The target is the bacterial heme-degrading monooxygenase HmoA.

Target sequence: MIHIWATVEIGDLEKFVGVFATAGARARRQHGSRSSRVFAVPGDPSQVRVLFEWDSREAFEGFLNDPEVRATMQSSGTVGRPDFLFLDALADLPG

Starting binder sequence: SVLEEAPDRLRRLVGRFVEWAREDIPPGDKEEYAREGREFMRMAVPVVLHTARQKLLREYFGPEAARQ

All structures and binding effects described here are computed predictions, not measurements.

## Trial 1: D24N and F40Y

In the D24N and F40Y variant, binding is predicted to be stronger than in the starting design. In binder helix 2, Phe40 rests against the target's Ala21 and Thr22, and Tyr40 extends this contact to Val17 and Gly18. In binder helix 1, Asn24 gives up the salt bridge from Asp24 to target Arg26 but keeps the backbone hydrogen bond. The tyrosine's broader footprint may explain the gain, although neither replacement is tested alone. Both are carried forward in the running best.

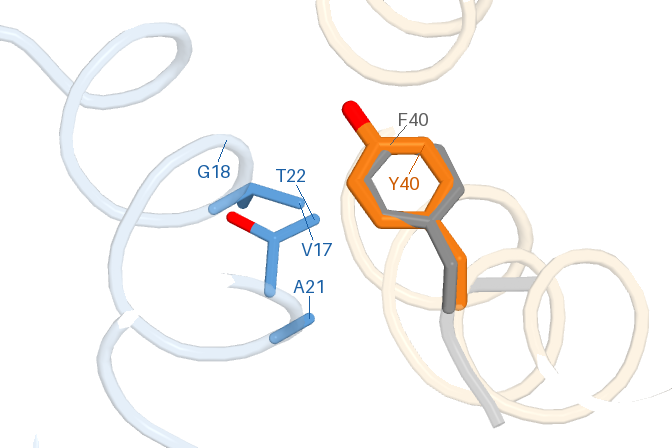
F40Y beside target Val17, Gly18, Ala21 and Thr22, with the old side chain gray, the new one orange and target residues blue. Throughout, dashed lines are the polar contacts of just the one model drawn; the text counts only contacts that most of the models share.

## Trial 2: R12H

With R12H, the modelled association with the target seems to deteriorate. Arg12, in binder helix 1, forms a salt bridge with target Glu14, which the shorter, mostly neutral histidine only grazes. Binder Arg16 also loses contact with that glutamate. The missing charge pair is a likely cause, and Arg12 stays.

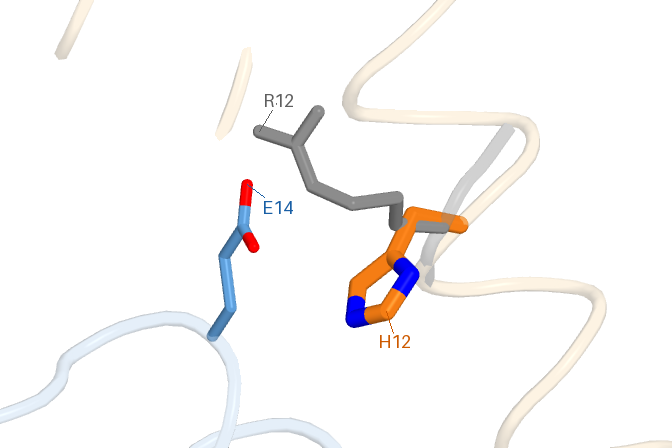
R12H beside target Glu14.

## Trial 3: E32D and H50M

The binder with E32D and H50M is predicted to underperform the running best. Both helix 2 positions keep their partners: Asp32 still pairs with target Arg26, and Met50 still lies against target Ala40. Elsewhere, binder Arg16 gains contact with target Gly18, while binder Gln54 and Ala66 lose their hydrogen bonds to the backbone of target Gly43. Those losses may matter, but cannot be assigned to either replacement. Neither is kept.

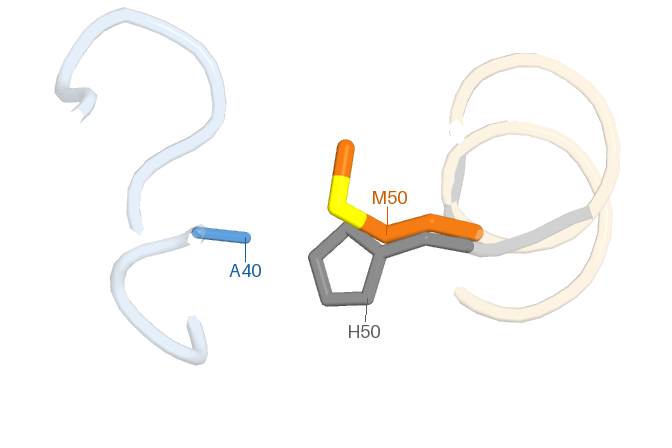
H50M beside target Ala40.

## Trial 4: E32H

After E32H, predicted binding is greatly reduced. Binder Glu32 forms a salt bridge with target Arg26, whereas His32 finds no lasting partner. Binder Glu36 loses its own bridge to that arginine, and a hydrogen bond gained by binder Asn24 apparently cannot compensate. This part of the target seems to need negative charge opposite it, and Glu32 stays.

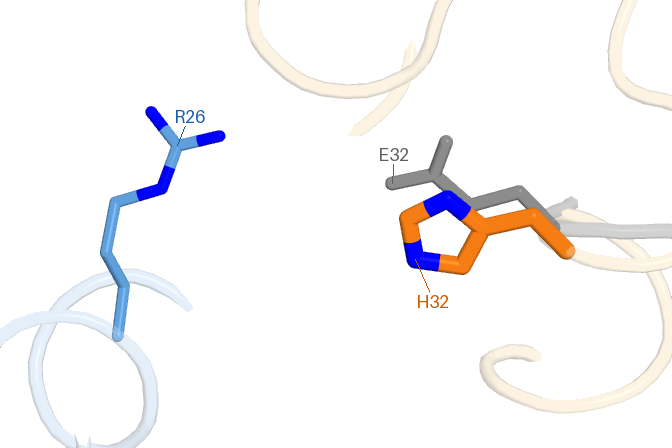
E32H beside target Arg26.

## Trial 5: I25Y

For I25Y, the prediction is a probable loss in affinity. Ile25, in a binder loop, only brushes target Arg26, and Tyr25 makes no persistent contact, so the effect looks indirect. Binder Phe17, Asn24 and Val47 gain contacts, but binder Arg12 and Glu32 lose their salt bridges and Arg16 leaves target Glu14. The replacement is dropped.

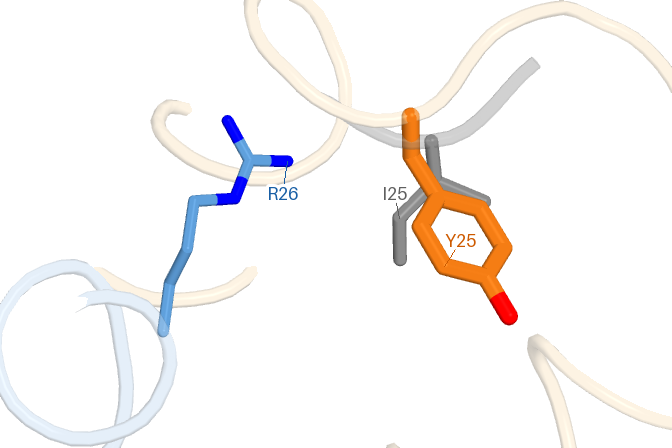
I25Y beside target Arg26.

## Trial 6: V47Y

In the V47Y variant, binding is expected to be far weaker than in the running best. Val47, in binder helix 2, sits against the target's nonpolar Leu13 and Val17. With tyrosine, the binder cannot be placed reliably, so its new contacts are unknown. The ring may be too large for a site that suits a compact side chain. Val47 stays.

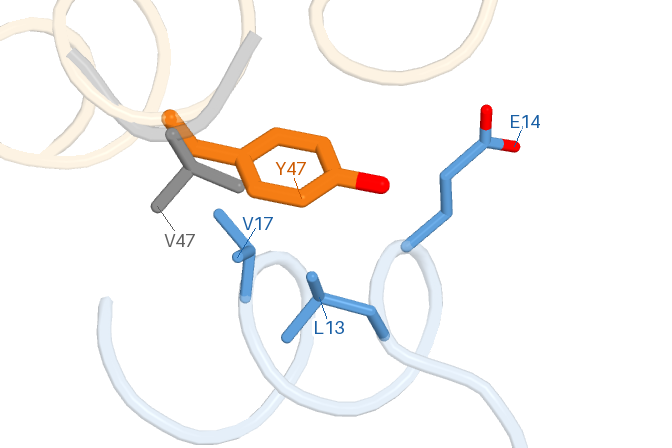
V47Y beside target Leu13, Glu14 and Val17.

## Trial 7: W20N

With W20N, the computed association seems to weaken. Trp20, in binder helix 1, covers target Thr22, Ala23 and Arg26. Asn20 instead touches target Glu14 and hydrogen-bonds to its backbone, while binder Arg16 replaces Arg9 and Arg12 as that glutamate's salt-bridge partner. The binder appears to shift, suggesting that the large ring helps hold it in register. Trp20 stays.

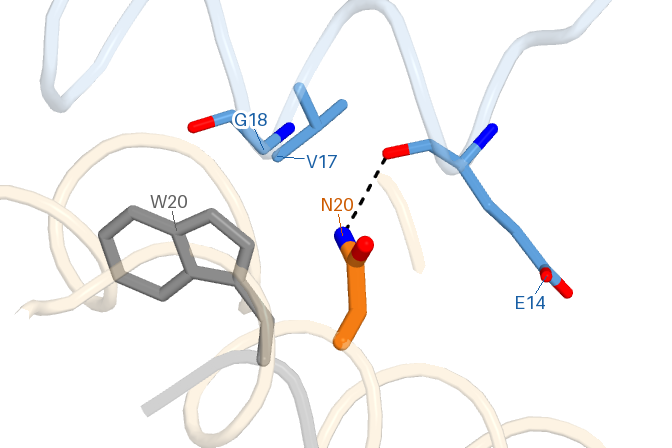
W20N with target Glu14, Val17 and Gly18, the old binder laid onto the new pose.

## Trial 8: Y40H

The binder with Y40H is predicted to fall far short of the running best. Tyr40 spans target Val17, Gly18, Ala21 and Thr22, whereas His40 only skims the last two. Binder Arg16 also loses contact with target Glu14. A smaller, more polar ring probably covers this stretch of helix poorly, and Tyr40 stays.

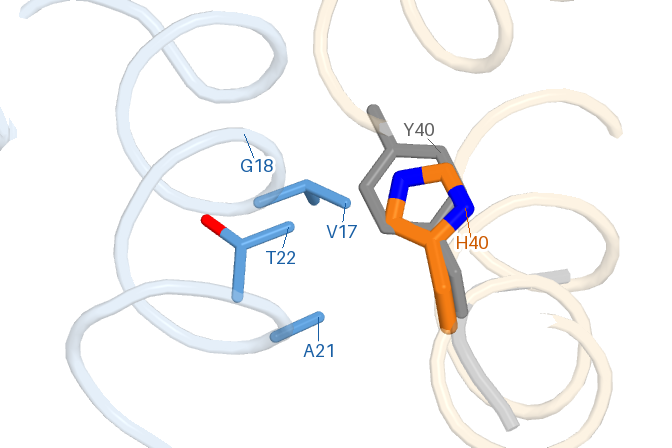
Y40H beside target Val17, Gly18, Ala21 and Thr22.

## Trial 9: R12K

After R12K, modelled binding is sharply reduced. Lysine keeps the positive charge, yet the salt bridge to target Glu14 gives way to a glancing contact. Together with R12H, this suggests that the position needs the reach and hydrogen-bonding geometry of arginine's guanidinium group. Arg12 is retained.

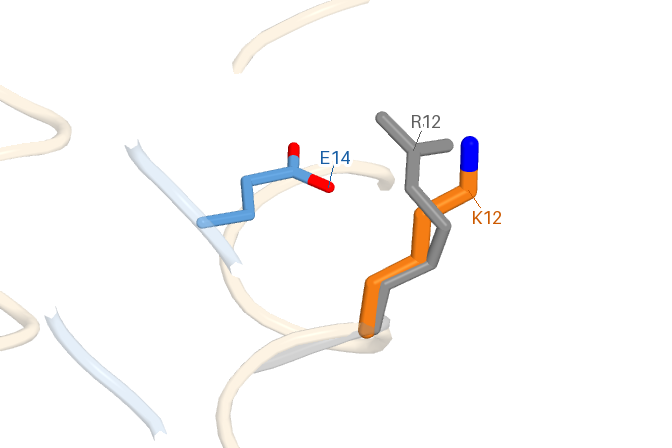
R12K beside target Glu14.

## Trial 10: L13R and Y40F

For L13R with Y40F, the prediction is a large loss in affinity. In the running best, Leu13 of helix 1 lies against target Glu14 and Val17, and Tyr40 also reaches that valine. The variant yields no dependable arrangement to compare. Burying a charge at binder position 13 could be costly, but so could removing the tyrosine hydroxyl, and the effects cannot be separated. Both replacements are dropped.

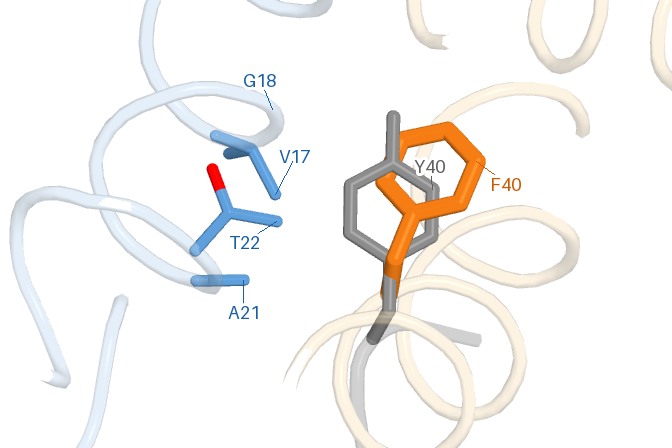
Y40F beside target Val17, Gly18, Ala21 and Thr22.

## Trial 11: R58Q and A66Y

In the R58Q and A66Y variant, predicted binding is about as strong as in the running best. In binder helix 2, Gln58 loses the faint contact that Arg58 has with target Gly43. In helix 3, Tyr66 leans on that glycine in place of the backbone hydrogen bond made by Ala66. These changes may be minor or may cancel, and neither is carried forward.

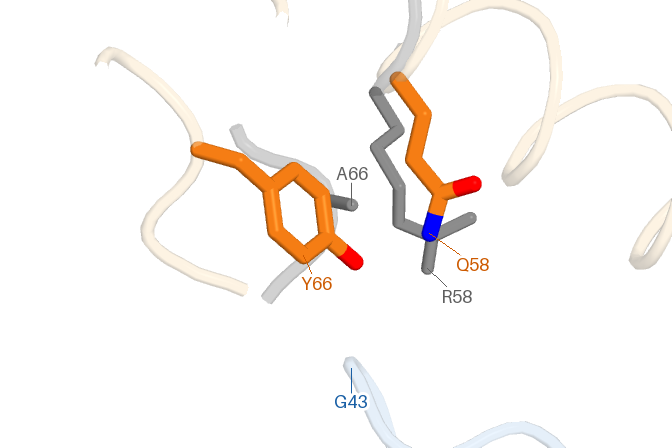
A66Y and R58Q with target Gly43, the old binder laid onto the new pose.

## Trial 12: Y40T

With Y40T, the modelled association seems to deteriorate severely. Binder Tyr40 lies along the target helix from Val17 to Thr22, but no trustworthy complex emerges with threonine. As with histidine, the likely problem is a side chain too small for that surface. Tyr40 stays.

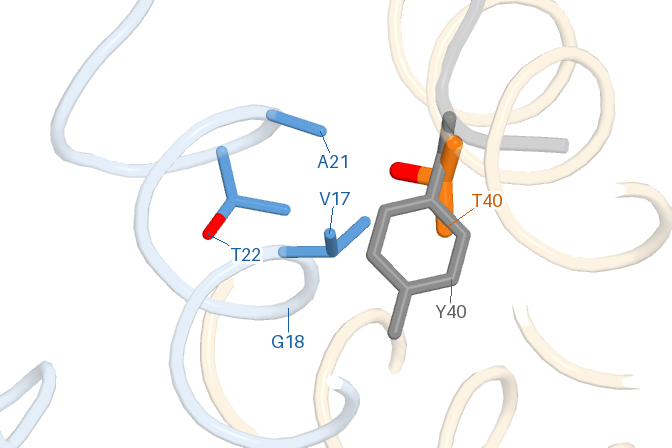
Y40T beside target Val17, Gly18, Ala21 and Thr22.

## Trial 13: Y60N

The binder with Y60N is predicted to outbind the running best. Neither tyrosine nor asparagine at this helix 2 position keeps in contact with the target, so the contacts do not explain the gain. Y60N joins the running best.

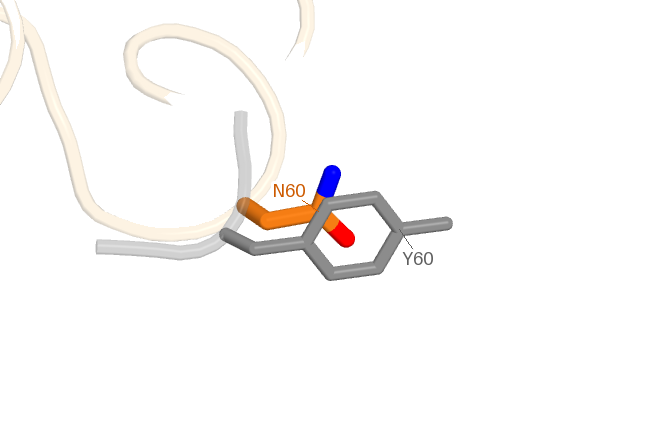
Y60N, with no target residue close enough to be drawn.

## Trial 14: R9M

After R9M, computed binding is improved. Arg9, in binder helix 1, both rests against target Glu14 and forms a salt bridge with it, while Met9 keeps only the packing. With binder Arg12 already pairing with that glutamate, a second charge may add little, and methionine may offer similar contact at a lower cost in shedding water. R9M is carried forward.

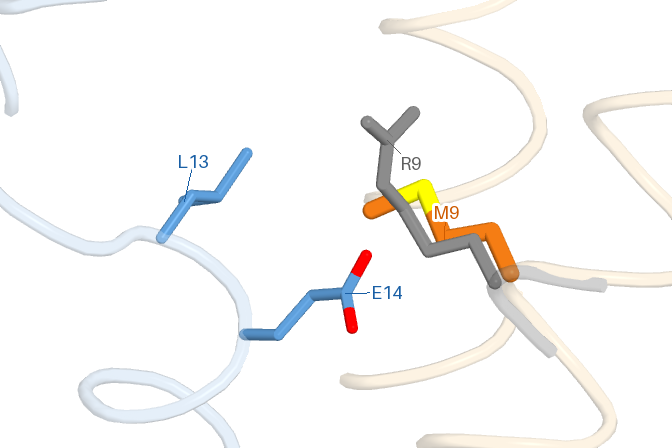
R9M beside target Leu13 and Glu14.

## Trial 15: M43F

For M43F, the prediction is probably no real difference in affinity. Met43, in binder helix 2, nestles among target Phe16, Val17, Phe20, Ala21 and Val38, and Phe43 meets the same residues. This hydrophobic patch seems to accept either a flexible chain or an aromatic ring. Met43 stays.

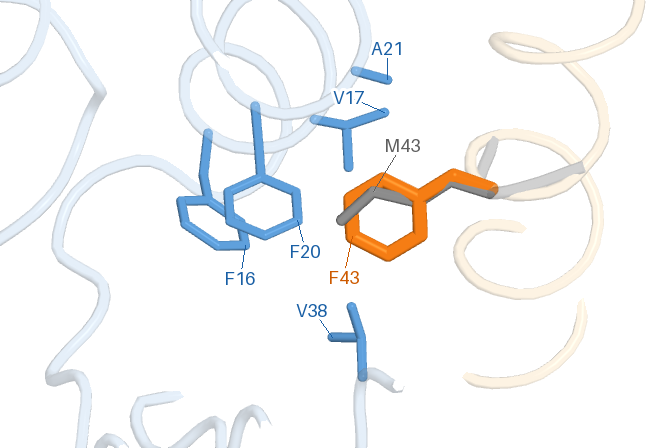
M43F beside target Phe16, Val17, Phe20, Ala21 and Val38.

## Trial 16: W20H

In the W20H variant, binding is expected to be weaker than in the running best. His20 retains the tryptophan's contacts with target Thr22 and Arg26 but misses Ala23. Binder Glu36 also loses its salt bridge to target Arg29, and binder Tyr40 and Arg16 lose touch with target Val17 and Glu14, respectively. As with W20N, a smaller side chain seems to seat the binder less well. Trp20 stays.

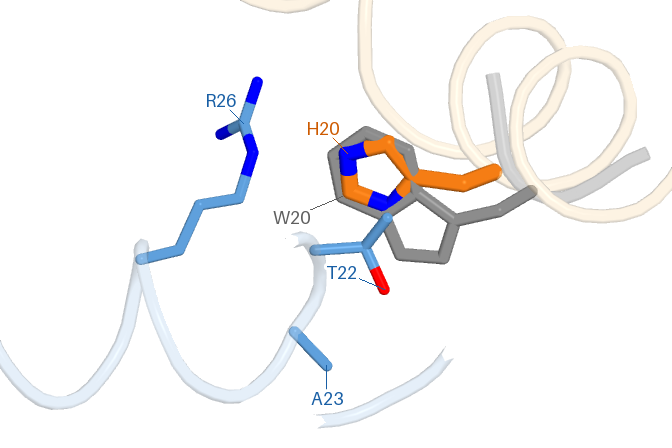
W20H beside target Thr22, Ala23 and Arg26.

## Trial 17: E39D

With E39D, the predicted association seems to hold. Glu39, in binder helix 2, forms a salt bridge with target Arg29, while the shorter Asp39 has no stable contact. The bridge may be dispensable because binder Glu36 also pairs with that arginine. The replacement is not adopted.

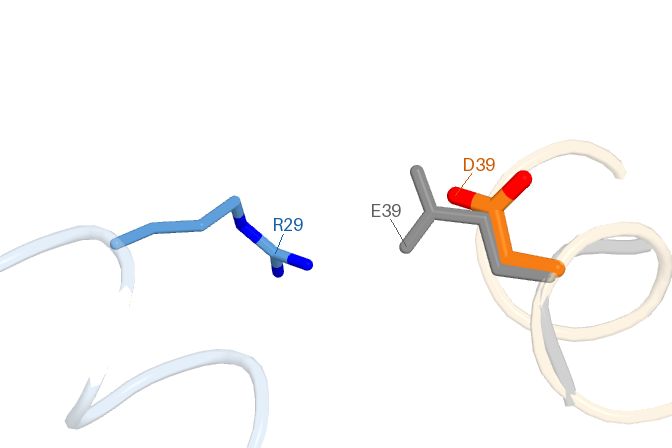
E39D beside target Arg29.

## The resulting design

The overall best design carries R9M, D24N, F40Y and Y60N, and is predicted to bind far better than the starting design.

Final binder sequence: SVLEEAPDMLRRLVGRFVEWARENIPPGDKEEYAREGREYMRMAVPVVLHTARQKLLRENFGPEAARQ

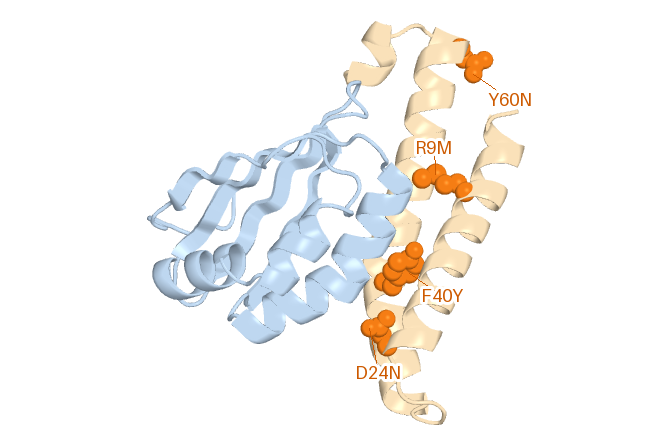
The whole final complex, with the target pale blue, the binder pale orange and the side chains that differ from the start as orange spheres.

## What HmoA wants from a binder

The predictions favor a nonpolar center with charge pairs on either side. At the center, they favor tyrosine at binder position 40, over target Val17, Gly18, Ala21 and Thr22, and tryptophan at position 20, over target Thr22, Ala23 and Arg26. Binder position 43 takes methionine or phenylalanine against the hydrophobic patch, while compact valine suits position 47.

On one side, target Glu14 is best served by arginine at binder position 12, with methionine preferred to a second arginine at position 9. On the other, target Arg26 favors an acidic partner, with glutamate at binder position 32 in the best design. The bridge from binder position 39 to target Arg29 appears optional. Asparagine is favored over tyrosine at binder position 60, for reasons the contacts do not reveal.

The predictions argue against smaller polar side chains at binder positions 20 and 40, tyrosine at 25 or 47, and histidine at 32. Arginine at 13 is suspect, though it is never tried alone. At position 12, they disfavor both histidine and lysine, even though lysine preserves the charge.